Researcher: The target is the transcription-repair-coupling factor C-terminal domain-containing protein from Pseudomonadota, possibly shown here as a single domain. Target sequence: MMEEQSGHIREVGFELYQHMLEEAVASLKAGDLDDAIEDQWSPQITLGLAVMIPESYVPDLQLRLTLYKRLSALEDATEIDEFGAELIDRFGPLPEEVDHLLKLVFVKQLCRRCNIAKVDAGPKGMVITLRNGTFPNPPGLIQYISDQGKLAKIRPDQKIVLIRDWPKPLQRLKGAAVALTQLAKLAEEDN
The binder is a 64-residue minibinder. Starting sequence: PPRKLSPRERRRLEVGLAMLVYIGGLLPPAQYERMHREVAETMSQLSPEERRRIVRRVLGEDAQ

Structure prediction before any mutation:
């Protein structure tokens, strides 16, 4: 999460969380689950939208827990679309919170394709942190930044800043999806 | 002594833990921090056996 060394409460809660995972790993005989979890990295995406699967949409607790787990395992746009269609067929039209959640899962995919570890979007744009400081197509990234003029820059700490006017969180979601789609296409090009 | 949870409190804890584990990276920081604090505080008040049961349910292993 942001500022991993902040606050005693965060450190205590994280330690308890780690212990709970270790107990689960022991029961599954997975040995190095903590290492495997860290190897299967997940980007951190902050846009300011609250997301959840509402109890009113999926009343059954066990089913709701299973759906959260399945969401975390979705890997491409086809799987996301099929998951959304399944929800509609089983439970009815998507509540706003679920629609936003699925869109955030899509943004997560774009981040993974770009090797992005973190996106922090706010009213003035977003800051992108690359995993290990690397983008799959560095010349393409430089061209993208150059084409943006004053609306993009690379900071000395290698973070990418996109300058936008997004006063509302949904604008951040839509704008991030557009920018990250462009970057994902570049990440996959040969240069 | 370890805290006993009502069925409603247990369900709230399980949902909170599932959201942190499976979609934590997608939650706004204020929501994440509030949920994390609540889950961590509640879990710390439970017996180790009860904590293990909750984690197993959230992780979805065989439901044994």
């Amino acid at each position: 999460m942001m500022e991993e060394q902040s606050g005693h409460i965060r450190e205590v809660g994280f330690e308890l969380y780690q212990h709970m995972l270790e107990e689960a790993v022991a029961s599954l005989k997975a040995g190095d689950l903590d290492d495997a979890i860290e190897d299967q990295w997940s980007p951190q995406i902050t846009l300011g939208l609250a997301v959840m699967i509402p109890e009113s949409y999926v009343p059954d607790l066990q089913l709701r827990l299973t759906l959260y787990k399945r969401l975390s395992a979705l890997e491409d746009a086809t799987e996301i679309d099929e998951f959304g269609a399944e929800l509609i067929d089983r439970f009815g039209p998507l509540p706003e919170e679920v629609d936003h959640l699925l869109k955030l899962v899509f943004v997560k995919q774009l981040c993974r394709r770009c090797n992005i570890a973190k996106v922090d979007a706010g009213p003035k744009g977003m800051v992108i942190t690359l995993r290990n400081g690397t983008f799959p197509n560095p010349p393409g990234l430089i061209q993208y930044i150059s084409d943006q003029g004053k609306l993009a820059k690379i900071r000395p700490d290698q973070k990418i800043v996109l300058i936008r006017d997004w006063p509302k969180p949904l604008q951040r979601l839509k704008g991030a999806a557009v920018a990250l789609t462009q970057l994902a296409k570049l990440a996959e090009e040969d240069n | 002594p370890p805290r006993k949870l009502s069925p409603r409190e247990r369900r709230r804890l399980e949902v909170g833990l599932a959201m942190l584990v499976y979609i934590g990276g997608l939650l706004p920081p204020a929501q994440y921090e509030r949920m994390h604090r609540e889950v961590a505080e509640t879990m710390s008040q439970l017996s180790p056996e009860e904590r293990r049961r909750i984690v197993r349910r959230v992780l979805g292993e065989d439901a044994q």

Modeller: No binder discussed here has been made or tested; the structures are computed, and every effect on binding is a prediction.

Researcher: The first variant has two substitutions in the starting design: leucine 26 to glutamine, at the end of helix 1, and serine 44 to asparagine, in helix 2. In the model, does the pair tighten or loosen the complex?

Modeller: It loosens the predicted complex by a large margin, so the starting design remains the incumbent. The binder's Leu26 packs against the target's Ile45 and Leu104, while Ser44 only grazes the target's Leu16. With both changes, the model no longer settles on a reliable placement. A polar glutamine probably suits that greasy contact poorly, though the pair can't be separated.

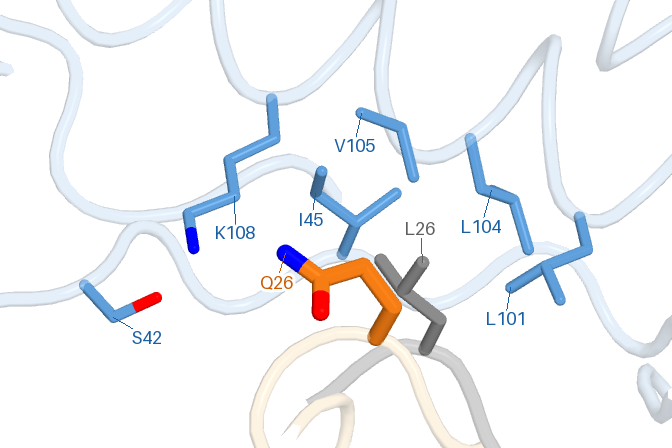
Leucine 26 to glutamine, with the old side chain in gray, the new one in orange and target residues, including Ile45 and Leu104, in blue. Each close-up shows one of several predicted models, with close polar atoms joined by dashes; the text counts only contacts that most of the models share.

Researcher: Next, leucine 20 to asparagine in helix 1, with arginine 57 to glutamine in helix 3. What is the binding consequence?

Modeller: Decline, and a large one by prediction; the incumbent stays. Leu20 lightly touches the target's Tyr17, and Arg57 lightly touches the target's Gln62 and Leu65. Neither contact looks substantial, yet the variant has no dependable modelled pose. Losing a greasy side chain at 20 may contribute, but such slight contacts don't explain so large a drop.

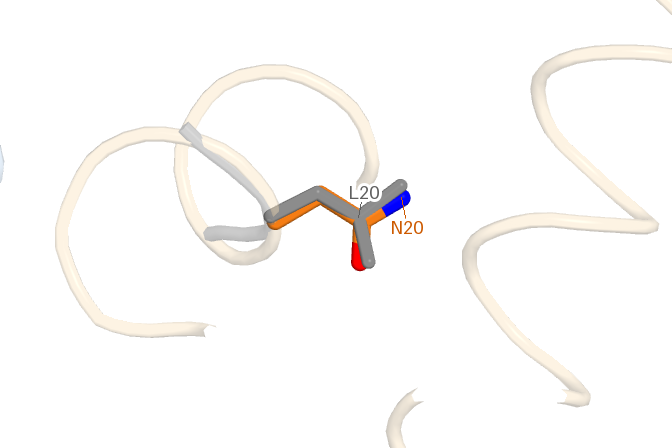
Leucine 20 to asparagine, laid onto the earlier design's pose, with no target residue close enough to be drawn.

Researcher: Now valine 21 to tyrosine, in helix 1, and glutamine 31 to leucine, near the start of helix 2. If both were made, would binding suffer?

Modeller: Yes, binding is predicted to suffer, and the incumbent is kept. Val21 makes only slight contact with the target's Tyr17. Its tyrosine replacement packs on the target's Tyr17 and Leu21, a real gain in contact. Meanwhile position 31 loses its light touch on the target's Ala50 and Val51, and the whole pose moves. The larger ring may be forcing that shift, but the leucine could share the blame.

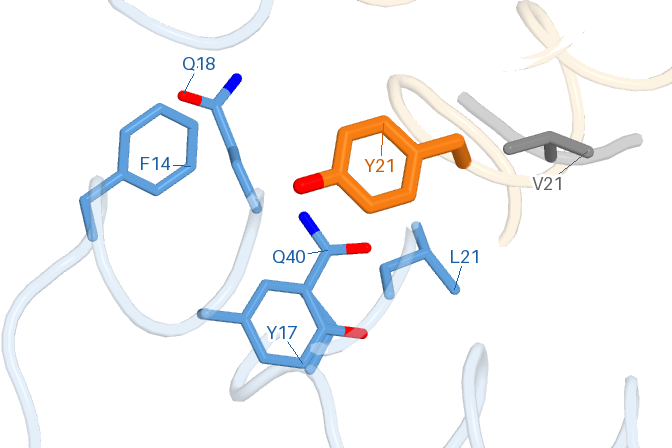
Valine 21 to tyrosine, near the target's Tyr17 and Leu21.

Researcher: Consider tyrosine 22 to arginine together with glycine 24 to methionine, both in helix 1. Tighter or looser?

Modeller: Looser, by a large predicted margin, so the incumbent holds. Tyr22 packs across the target's Tyr68, Lys69 and Ser72; Gly24 has no lasting contact with the target. The variant gives no trustworthy pose. One likely factor is charge: arginine would sit beside the target's Lys69, positive against positive. The methionine's share is unknown.

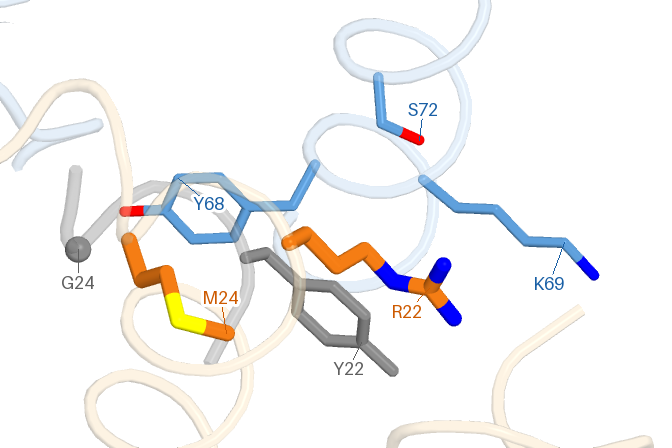
Tyrosine 22 to arginine and glycine 24 to methionine, with the target's Tyr68, Lys69 and Ser72.

Researcher: Position 22 again, this time tyrosine 22 to lysine, with arginine 37 to glutamine in helix 2. The consequence?

Modeller: Decline, again predicted to be large, and the incumbent is unchanged. The same tyrosine contacts with the target's Tyr68, Lys69 and Ser72 are at stake, whereas Arg37 has no steady contact to lose. The model can't place this variant reliably either. Lysine brings the same probable problem as arginine, a positive charge near the target's Lys69, though the second substitution prevents a clean verdict.

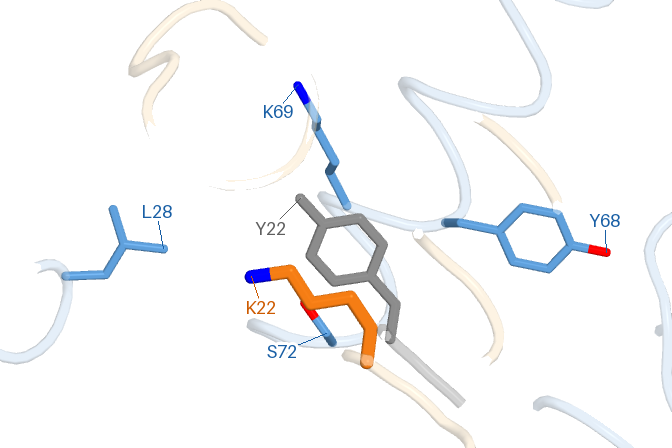
Tyrosine 22 to lysine, with the target's Tyr68, Lys69 and Ser72.

Researcher: What about tyrosine 22 to arginine combined with leucine 26 to phenylalanine, both in helix 1? Would binding suffer?

Modeller: Yes, severely, according to the prediction; the incumbent stays. This pair alters two established contacts at once: Tyr22 on the target's Tyr68, Lys69 and Ser72, and Leu26 on the target's Ile45 and Leu104. No reliable arrangement emerges. The arginine's charge is again a plausible culprit. Phenylalanine is still greasy, so its own effect can't be judged here.

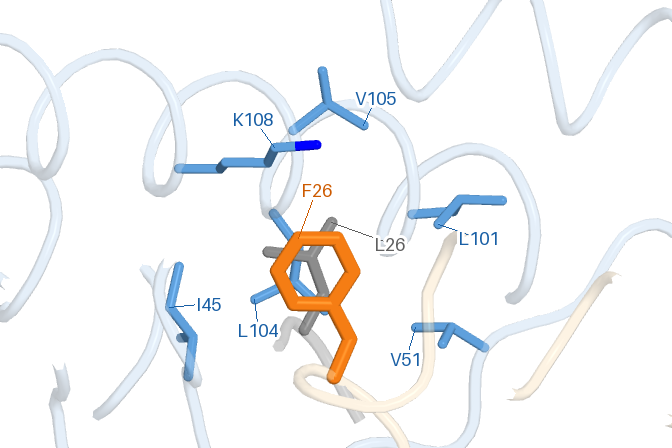
Leucine 26 to phenylalanine, with the target's Ile45, Val51, Leu101 and Leu104.

Researcher: A single substitution now: alanine 40 to histidine, in helix 2. Does it tighten or loosen the complex?

Modeller: Neither; predicted binding is about the same, and the incumbent is retained. Ala40 brushes the target's Gly13. The histidine makes no steady contact with the target, and the pose shifts somewhat. So little contact is lost that a near-neutral result seems reasonable.

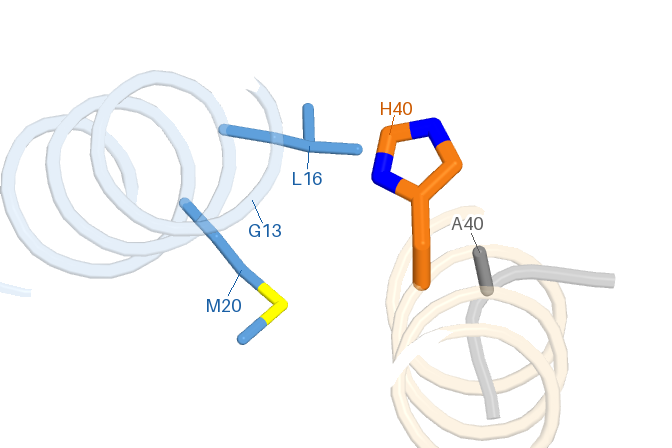
Alanine 40 to histidine, with the target's Gly13, Leu16 and Met20.

Researcher: Arginine 11 to glutamate, in helix 1, reverses a charge. What does it do to binding?

Modeller: Improvement, a plain one by prediction, so this variant becomes the incumbent and Glu11 is carried forward. Arg11 packs on the target's Leu61. Glu11 keeps that contact and adds a salt bridge with the target's Arg64. It also lies near the target's Glu55, a like charge that should be unfavorable. The new pairing of opposite charges probably outweighs that cost, although the pose shifts too.

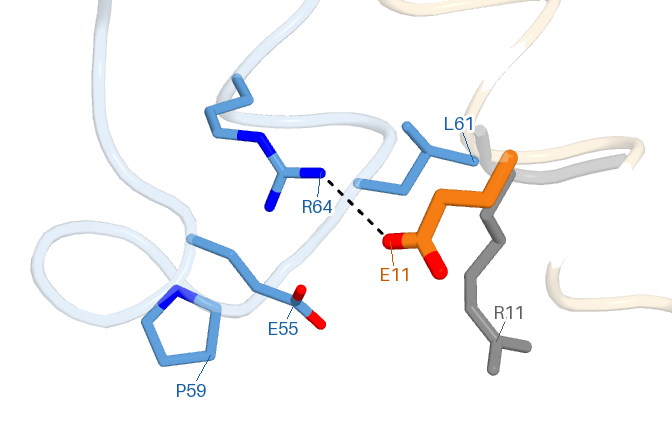
Arginine 11 to glutamate, with the target's Glu55, Leu61 and Arg64.

Researcher: Starting from that incumbent, take serine 44 to glycine in helix 2. Would binding suffer?

Modeller: No, it is predicted to hold roughly steady, and the incumbent keeps Ser44. Neither serine nor glycine has a steady contact with the target here. With no interaction lost or gained, there is little for the substitution to change at the interface.

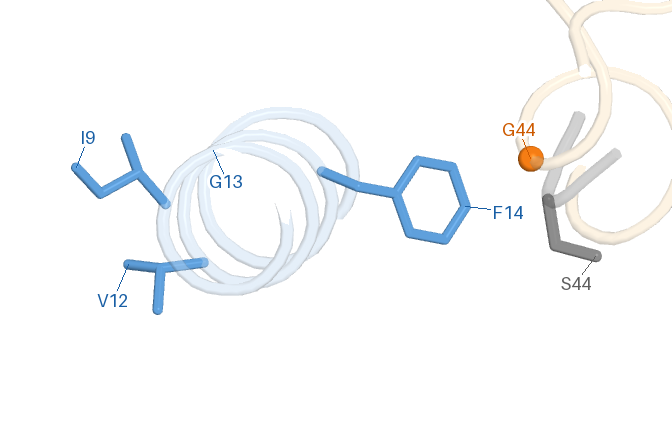
Serine 44 to glycine, with the target's Ile9, Val12, Gly13 and Phe14.

Researcher: Leucine 20 to tryptophan puts a much bigger side chain in helix 1. Tighter or looser?

Modeller: Looser, by prediction, and the incumbent stays. Leu20 packs on the target's Tyr17, and so does the tryptophan, so the listed contact survives. The pose shifts, however. Tryptophan's bulk may be difficult to accommodate without moving the binder, which would make size matter here as well as greasiness.

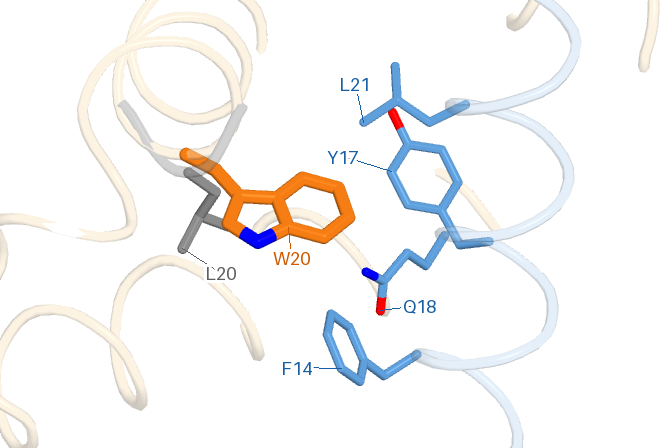
Leucine 20 to tryptophan, with the target's Phe14, Tyr17, Gln18 and Leu21.

Researcher: Tyrosine 22 to phenylalanine keeps the ring and removes only the hydroxyl. The consequence?

Modeller: Decline, a plain one in the prediction; the incumbent keeps Tyr22. Phenylalanine still packs on the target's Tyr68, Lys69 and Ser72, and adds Phe14. Elsewhere, the binder's His36, Val55 and Leu59 gain contacts with the target's Asp34, Val25 and Gln18 as the pose shifts. More contacts, then, but a worse prediction. The missing polar hydroxyl may matter, though the contacts don't show how.

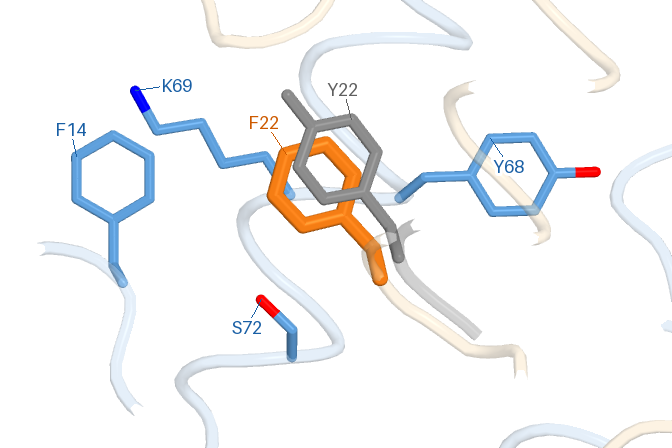
Tyrosine 22 to phenylalanine, with the target's Phe14, Tyr68, Lys69 and Ser72.

Researcher: In helix 3, arginine 51 to valine swaps charge for a small greasy side chain. Would binding suffer?

Modeller: No, it is expected to stay about level, and the incumbent remains. Arg51 has no steady target contact, while Val51 packs on the target's Leu16 and Tyr17. The binder's Val39 and Met43 also gain contact with the target's Tyr17, and Ala40 with its Phe14. The contacts don't explain why these additions bring no predicted benefit.

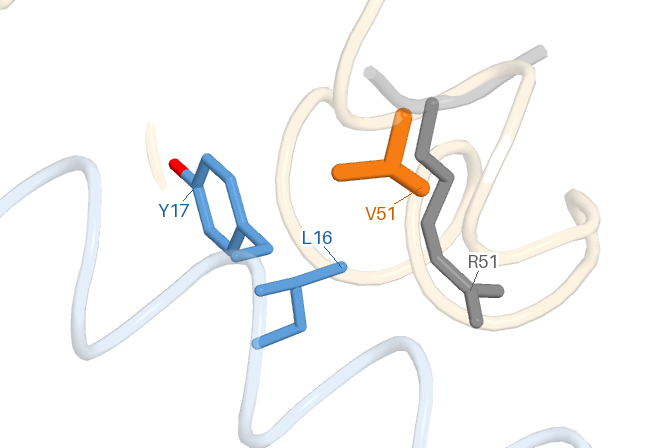
Arginine 51 to valine, with the target's Leu16 and Tyr17.

Researcher: Glutamine 31 to methionine, in helix 2, tests that position alone. Does it tighten or loosen the complex?

Modeller: Neither; the prediction is about the same, so the incumbent keeps Gln31. The glutamine packs on the target's Ala50, and its side chain hydrogen-bonds to the backbone of the target's Val51. Methionine retains the packing but loses the hydrogen bond. Its greasy side chain may compensate for that loss.

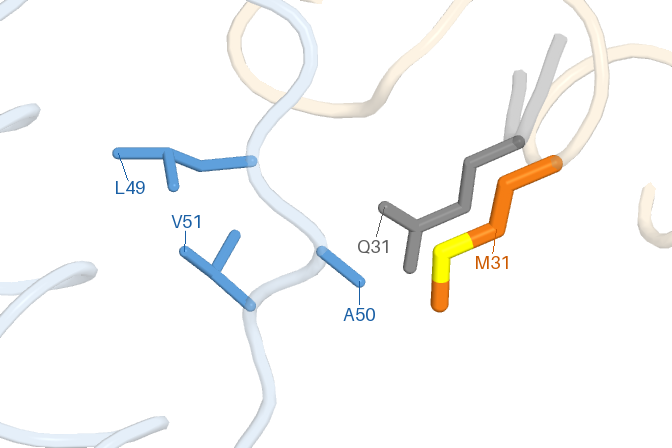
Glutamine 31 to methionine, with the target's Leu49, Ala50 and Val51.

Researcher: Next is a pair: valine 21 to isoleucine in helix 1, and proline 28 to aspartate in the loop that follows. What is the effect?

Modeller: Improvement, again plain and again predicted; this variant becomes the incumbent, carrying Ile21 and Asp28 forward. Yet the local contacts thin out. Val21 packs on the target's Leu21, while Ile21 only skims its Tyr17. Pro28 packs on the target's Gly48, Leu49 and Ala50; Asp28 lightly touches the first two. The binder's Arg56 gains packing on the target's Leu28. These contacts don't account for the gain, and neither substitution can claim it alone.

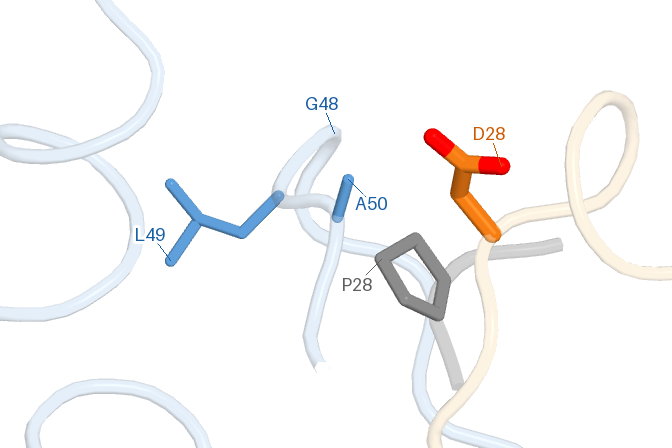
Proline 28 to aspartate, with the target's Gly48, Leu49 and Ala50.

Researcher: From there, arginine 8 to lysine in helix 1, plus aspartate 28 to glutamine in the loop. Would binding suffer?

Modeller: No, it is predicted to hold about steady, and the incumbent keeps Arg8 and Asp28. Lys8 preserves the salt bridge with the target's Glu55, as expected when one positive charge replaces another. The side chain of Gln28 packs on the target's Gly48 and Leu49 and hydrogen-bonds to their backbone. Those extra contacts bring no clear predicted advantage over aspartate.

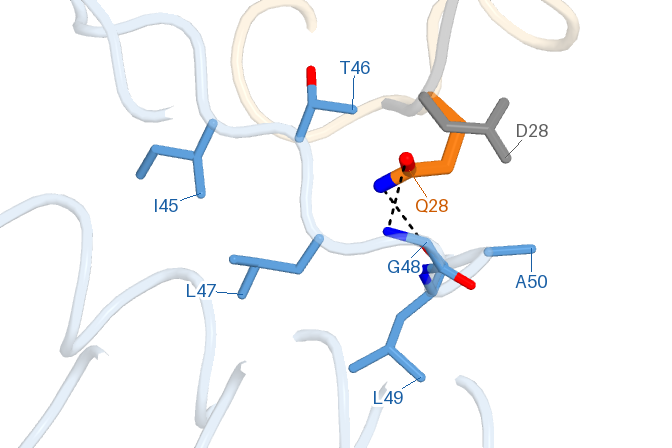
Aspartate 28 to glutamine, with the target's Gly48, Leu49 and Ala50.

Researcher: Last, glutamate 11 to asparagine with methionine 19 to leucine, both in helix 1. Tighter or looser?

Modeller: Looser, by prediction, so the incumbent stands. Asn11 still packs on the target's Leu61 but, being neutral, loses the salt bridge with the target's Arg64. The binder's Arg8 also loses its salt bridge with the target's Glu55. Leu19 keeps contact with the target's Tyr68 but not Met52. The lost charge pairing is a likely contributor, with the leucine's part unresolved.

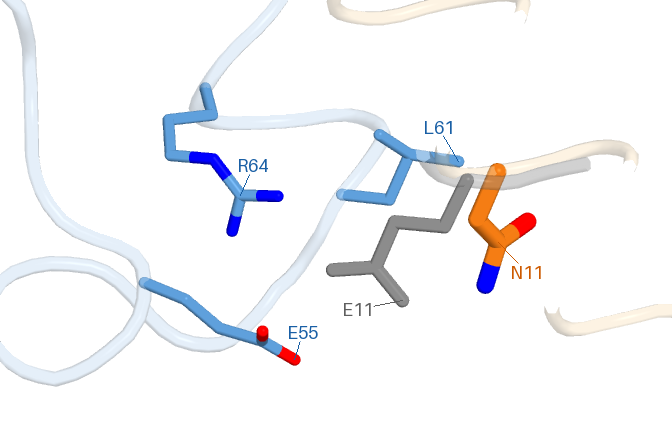
Glutamate 11 to asparagine, with the target's Glu55, Leu61 and Arg64.

Researcher: Which design finishes best overall, and how does it compare with the start?

Modeller: The incumbent with arginine 11 to glutamate, valine 21 to isoleucine and proline 28 to aspartate. It is predicted to be far better than the starting design, with a confidently modelled interface. Final sequence: PPRKLSPRERERLEVGLAMLIYIGGLLDPAQYERMHREVAETMSQLSPEERRRIVRRVLGEDAQ

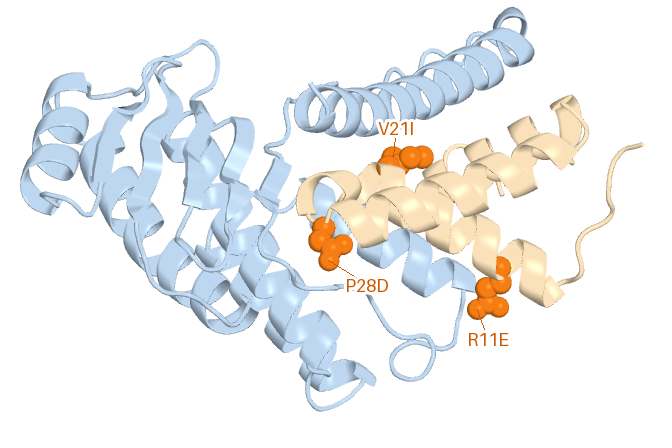
The whole final complex, with the target in pale blue, the binder in pale orange and the side chains that differ from the start as orange spheres.

Researcher: So what does this target want from a binder?

Modeller: The predictions favor a first helix that carries most of the interface. At 22, they favor tyrosine: phenylalanine alone is worse, and the variants with arginine or lysine fare far worse, though always with a partner substitution. At 20, leucine is preferred to tryptophan; asparagine also does badly, but only in a pair. At 26, leucine packs on the target's Leu104 and Val105 in the final model. Replacing it has been tried only in pairs, so keeping it is a cautious choice.

Charge matters at the helix's other end. Glutamate at 11 beats arginine, pairing with the target's Arg64, while a positive residue at 8 pairs with Glu55. Backbone hydrogen bonds from the binder's Gly24, Gly25 and Leu59 to the target's Arg10, Ile45 and Lys69 also support the final pose.

Other positions look more forgiving. Methionine matches glutamine at 31, and 40, 44 and 51 each tolerate the one single substitution tried. At 28, aspartate and glutamine look similar, while the benefit of replacing proline remains tied to isoleucine at 21. What the predictions advise against is positive charge at 22, excess bulk at 20, and treating a longer list of contacts as proof of better binding.